# Side chains at the interface of a minibinder and an OsmC family protein

The target was an OsmC family protein from Gammaproteobacteria.

Target sequence: MAMKSISVTAYLGTAYTIEADIRGHRAIIDQPQAGGGSDLGPSPLELFLFSLAGCIGSIARIAATQQRIALRGMRISVEGDLNPAGLLGKPSEDRVGFQTITIAAEIDADLSDDAKLKFLDEVCARCPLHDNIHYETALRHSMLEADCTV

Starting minibinder, 70 residues: VDEPVSEDDPFFQRMLKRIKKKARKAAGSPSAPVTYSAVKRGNVYFVLLRVGKRTFAFIIIRARRRRRHQ

All structures and outcomes described here were predicted by computation, and none was measured in an experiment.

## The first strand, the loops and the pairing strand

Round 1 made the swaps S31N+V39R in the binder, and predicted binding was unchanged. Loop position 31 had no lasting contact with the target as either serine or asparagine. On the first strand, V39 had none either, whereas the longer arginine formed a salt bridge with target D121. Elsewhere, binder D2 came near the like-charged D121 and binder V44 lost its packing against target H134, which may have offset the bridge. The starting design remained the parent, the best design so far on which each round was built.

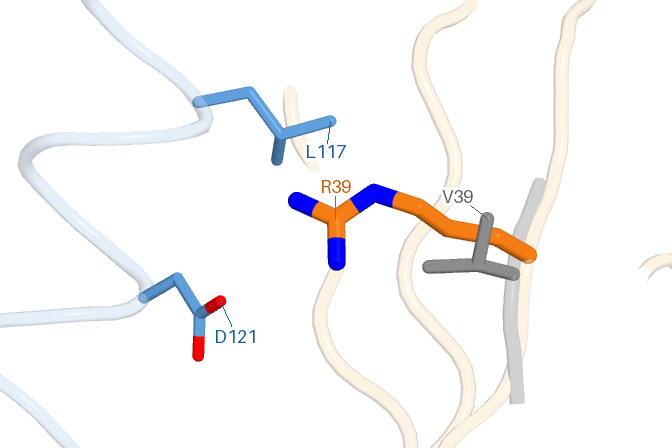
V39R is shown with target L117 and D121, with the old side chain in gray, the new one in orange and target residues in blue. These views use one predicted model apiece and draw its polar contacts as dashes; the text follows the consensus of the predictions, so the two can differ.

Round 2, P30K+F58Y, was predicted to be neutral. Loop position 30 stayed out of the interface. Position 58 lay on the binder's third strand, which paired with a target strand through backbone hydrogen bonds. Both aromatic rings rested against target A104, and neither swap was kept.

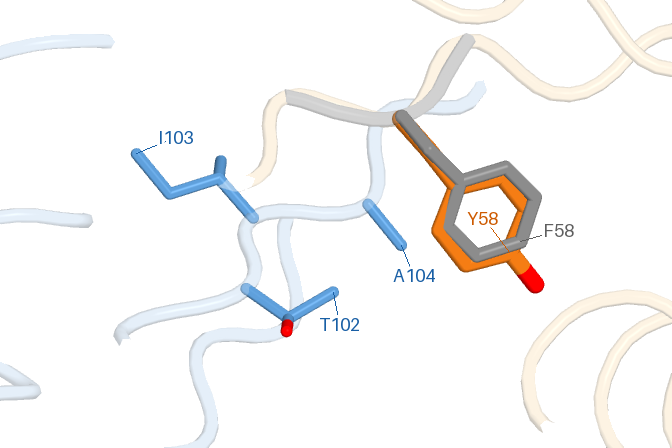
F58Y is shown with target T102, I103 and A104.

In round 3, R68I left computed binding where it was. Neither arginine nor isoleucine engaged the target steadily from this spot in the binder's tail, which probably explains why trading a charge for a hydrophobic group mattered so little. The parent kept R68.

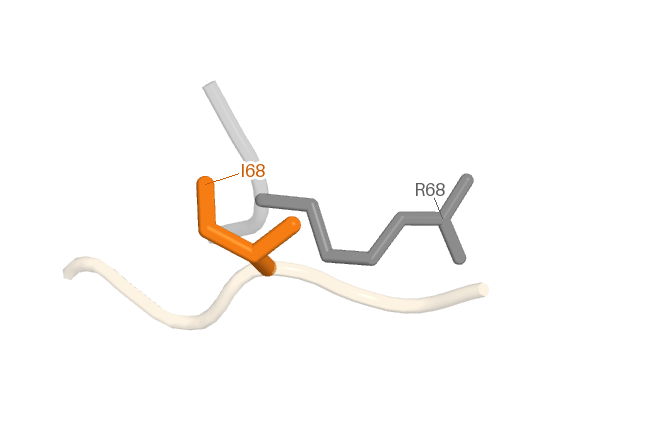
R68I is shown, with no target residue near enough to be drawn.

Round 4 tested F58Y alone, and it was predicted to be neutral. Tyrosine lay against target A104 as phenylalanine had, with no hydrogen bond to the target for its added hydroxyl. The ring common to both seemed sufficient, and F58 stayed.

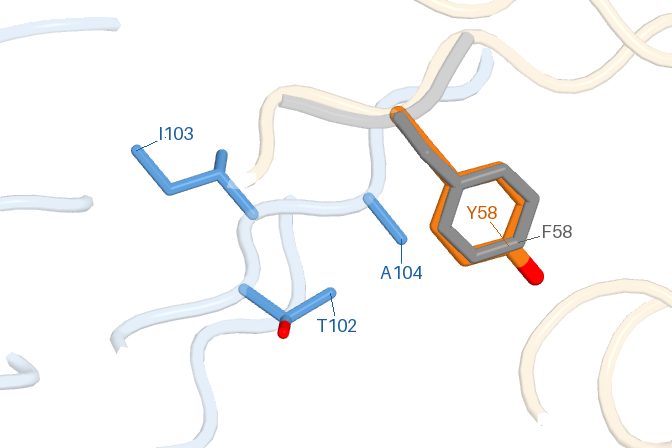
The F58Y swap appears beside target T102, I103 and A104.

With T55K+A57F in round 5, predicted binding was again unchanged. On the third strand, T55 had packed against target D113 and hydrogen-bonded to it; lysine kept the packing and substituted a salt bridge. Position 57 retained its backbone hydrogen bond to target A105, while the new ring reached K116 and L117 on a target helix. The added contacts brought no net gain, for reasons they did not reveal, and the pair was dropped.

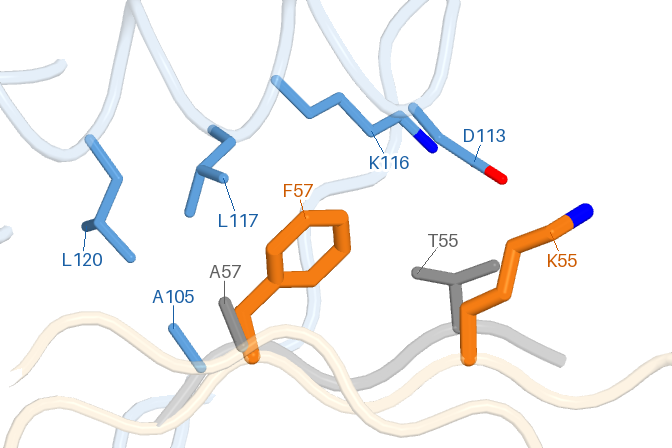
A57F and T55K are shown with target A105, D113, K116, L117 and L120.

Round 6 introduced R62H, and computed binding held level. Arginine at this third-strand position had only grazed target Q99, and histidine brushed Q99 and T100 just as lightly. Such marginal contact probably gave the target little basis for a preference, and R62 was retained.

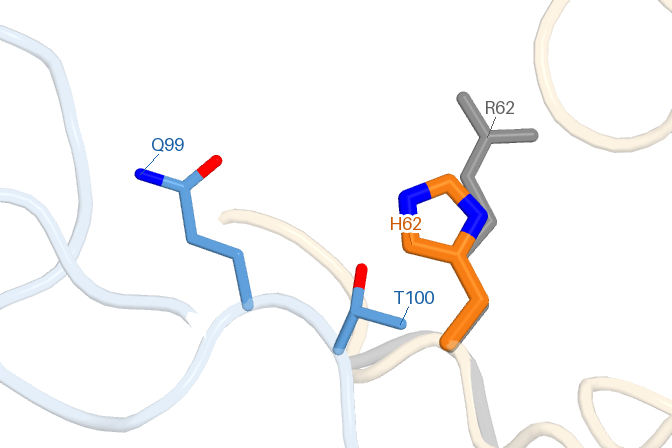
R62H is shown with target Q99 and T100.

The conservative pair I61L+R62K, in round 7, was predicted to be neutral. Like isoleucine, L61 made a backbone hydrogen bond with target I101 and packed against H130 and I133, and it also leaned on I101 and I103. K62 remained at the fringe of target Q99 and T100. The largely hydrophobic site around binder position 61 appeared to accept either isomer, and the parent stood.

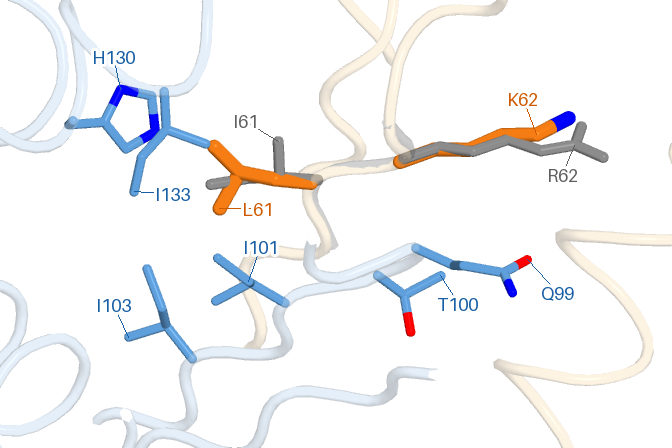
I61L and R62K are shown with target Q99, T100, I101, I103, H130 and I133.

## The binder helix over the target's strands

Round 8 brought M15E+K22R, and the modelled interface neither improved nor deteriorated. M15, on the binder's helix, had packed against target T100; glutamate gave that up and put a negative charge near target D81. At position 22, arginine preserved the salt bridge to target E79 and added a hydrogen bond to S77. A loss and a gain may have cancelled, but the swaps were not tested separately. Neither was carried forward.

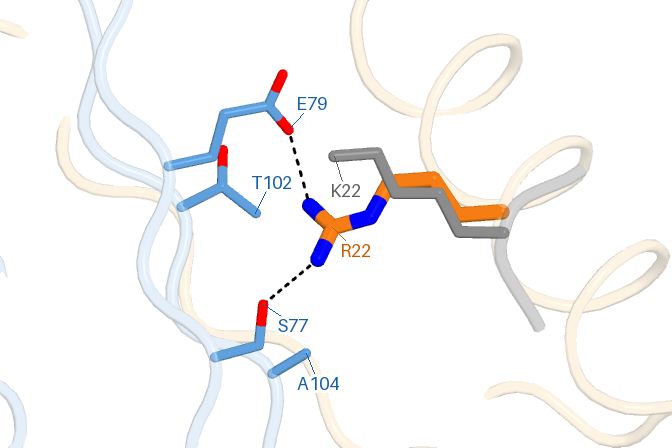
K22R is shown with target S77, E79, T102 and A104.

## The two ends of the pairing strand

In round 9, A57V was predicted to be beneficial. Alanine had contributed only a backbone hydrogen bond with target A105. Valine kept it and packed against K116, L117 and L120 of the target helix. Valine is well suited to a β-strand, and its compact branched shape plausibly filled the space between strand and helix. The bulkier phenylalanine of round 5 had not engaged L120, although its pairing with T55K blurred that comparison. A57V entered the parent.

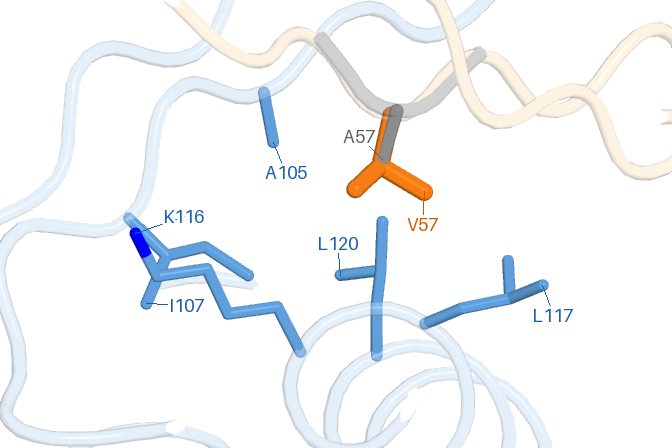
A57V is shown with target A105, I107, K116, L117 and L120.

Round 10 added A63K, and computed binding went up. At the far end of the third strand, alanine had packed against target R95 and Q99 and made a backbone hydrogen bond with Q99. Lysine preserved all of this and also hydrogen-bonded to the backbone of target I133. Its length probably let the amino group reach a carbonyl oxygen on that helical segment, which a methyl group could not do. The parent now carried A57V+A63K.

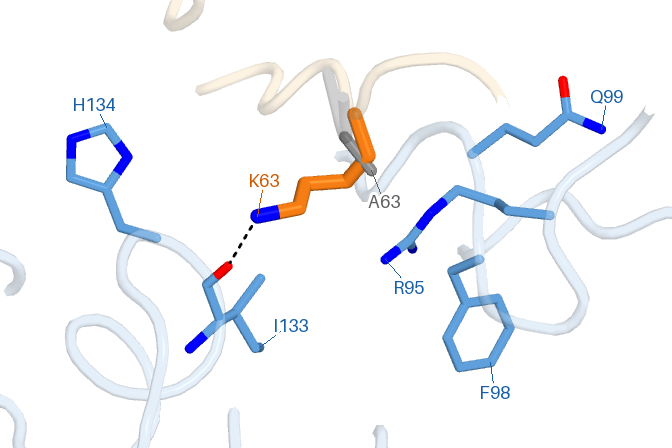
A63K is shown with target R95, F98, Q99, I133 and H134.

## The second strand near target D113, and the tail

Round 11 tried L48R+R65Y, and predicted binding was sharply reduced. On the second strand, L48 had packed against target D113, and arginine added a salt bridge to that contact. In the tail, R65 had only skimmed target R95, whereas tyrosine lay against E93 and D94 and hydrogen-bonded to the E93 backbone.

Packing was lost elsewhere, however: binder K22 with target E79, binder F46 with target L117, and binder V57 with target K116. The new contacts may have come at the expense of the wider fit, though neither swap could be blamed individually. Both were discarded.

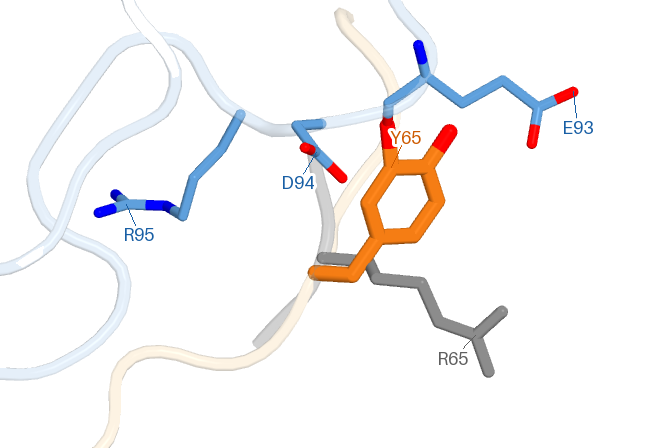
R65Y is shown with target E93, D94 and R95.

R66K, in round 12, left predicted binding unchanged. Both basic side chains rested on D94 and R95 in a target loop, and lysine added a hydrogen bond to the backbone of target S92. A bond from a presumably mobile tail may be worth little in competition with water. The parent kept R66.

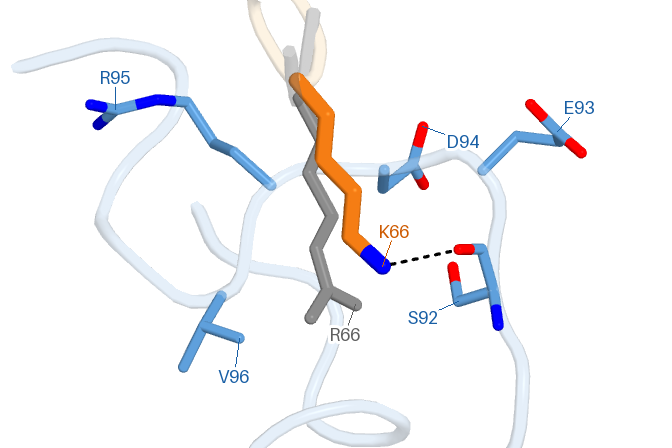
R66K is shown with target S92, E93, D94, R95 and V96.

With F11Y+R50Y in round 13, the modelled interface deteriorated greatly. On the binder's helix, the packing of F11 against target T100 gave way to a hydrogen bond. On the second strand, the salt bridge from R50 to target D113 was replaced by a tyrosine lying against the aspartate. Binder V57 again lost contact with target K116, and the pair was rejected.

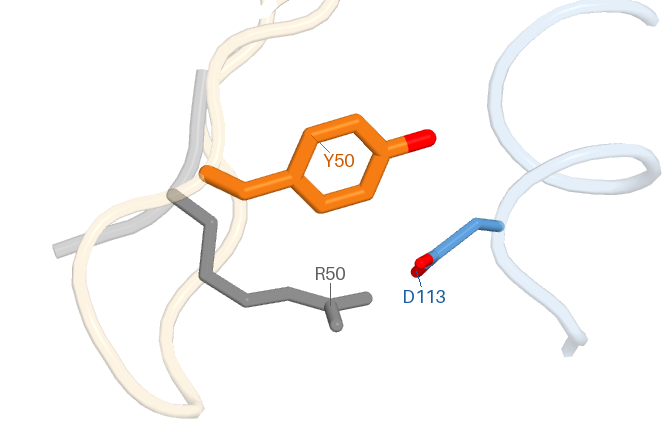
R50Y is shown with target D113.

Round 14 isolated R50Y, and computed binding went down steeply, so this swap sufficed for a large loss without F11Y. Packing against target D113 once more replaced the salt bridge. Despite some new contacts elsewhere, binder V57 came away from target K116 and L117, and binder F56 from target E106. The missing charge, the bulk of the ring or both could have been responsible, and this round alone could not distinguish them. The parent was retained.

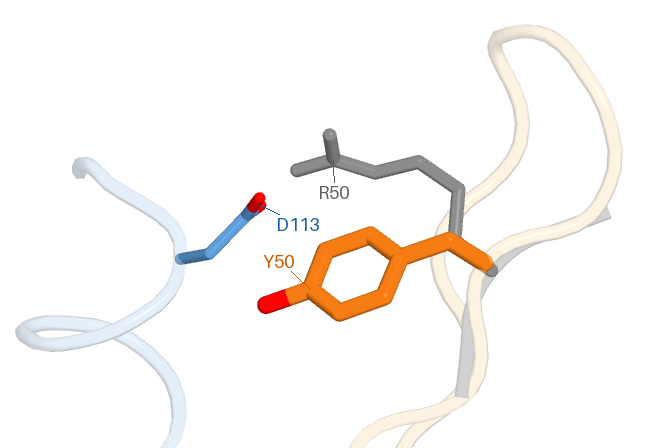
The R50Y swap appears beside target D113.

## The second strand along the target's helices

Round 15 combined V44I+R50L, and predicted binding was improved. V44 had been at the edge of contact with target H134, and isoleucine, a carbon longer, packed against it. L50 gave up the salt bridge and made only glancing contact with target D113.

The bridge was therefore dispensable, at least alongside I44, which suggested that the trouble with tyrosine lay more in its size or shape than in the lost charge. Neither swap was tested alone, so the credit could not be divided. Both joined the parent.

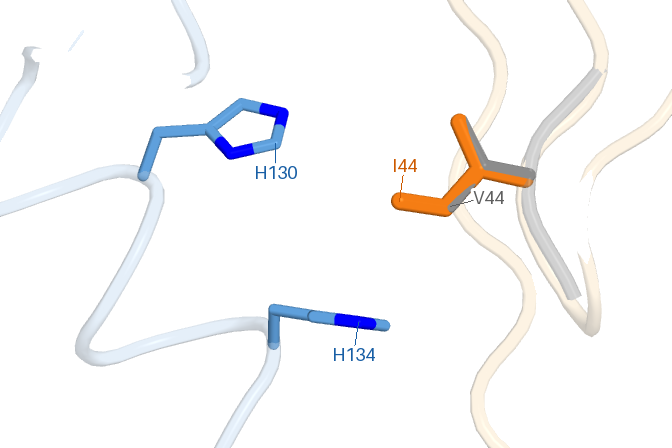
V44I is shown with target H130 and H134.

In round 16, Y36H+F46L improved the modelled interface. Position 36, on the first strand, had no persistent target contact before or after. On the second strand, L46 packed against target L117 and D121, just as phenylalanine had.

The direct contacts thus did not explain the gain, but others appeared: binder N43 hydrogen-bonded to target H134, binder L50 settled against target D113, and binder V57 packed against target A105. The smaller leucine may have let the binder's sheet sit closer, although an indirect effect of H36 could not be excluded. Both swaps were kept.

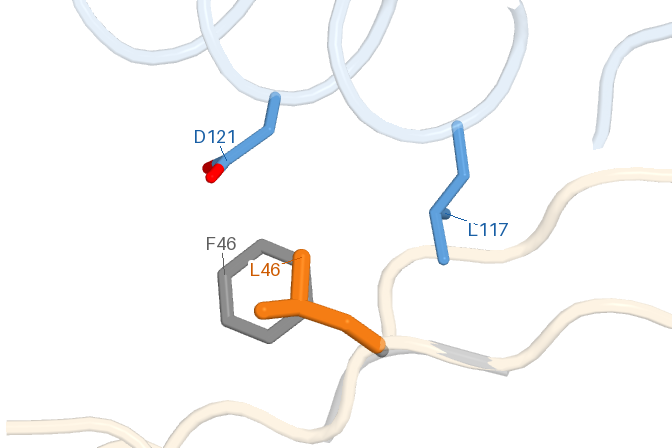
F46L is shown with target L117 and D121.

## The whole interface

The best design came from round 16 and carried Y36H+V44I+F46L+R50L+A57V+A63K. Its predicted binding was greatly improved over that of the starting design, and its interface was modelled with confidence.

Final sequence: VDEPVSEDDPFFQRMLKRIKKKARKAAGSPSAPVTHSAVKRGNIYLVLLLVGKRTFVFIIIRKRRRRRHQ

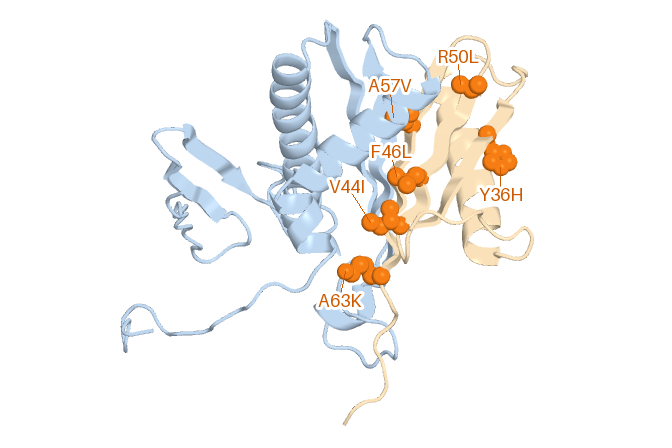
The whole final complex is shown with the target in pale blue, the binder in pale orange and side chains that differ from the start as orange spheres.

## What the target wanted from a binder

The predictions favored a binder strand paired with the target's, with backbone hydrogen bonds from binder positions 57, 59, 61 and 63 to target A105, I103, I101 and Q99. Side chains along that strand reached the target's helices. The preferred set was a compact branched valine at 57 against K116, L117 and L120, isoleucine or leucine at 61 against H130 and I133, and lysine at 63 reaching the backbone of I133 and H134. Binder I59, never varied, lay against target L120 and C124.

On the second strand, the predictions favored an aliphatic row: I44 at target H134, L46 at target L117 and D121, and L48 and L50 at target D113. The evidence for that row came from paired swaps. Around it, the best design kept binder F11 and M15 against target T100, along with salt bridges from binder R18 to target E79 and D81, K22 to E79, R41 to D121 and R54 to E106, though their individual worth was untested.

The predictions argued against tyrosine at binder position 50 and against the combination L48R+R65Y, and showed no benefit from the swaps tried at 58, 62, 66 and 68. None of the designs that introduced a salt bridge to target D113 or D121 was predicted to bind better. They favored moderately sized hydrophobic side chains facing the target helix, with the packing around binder V57 left intact.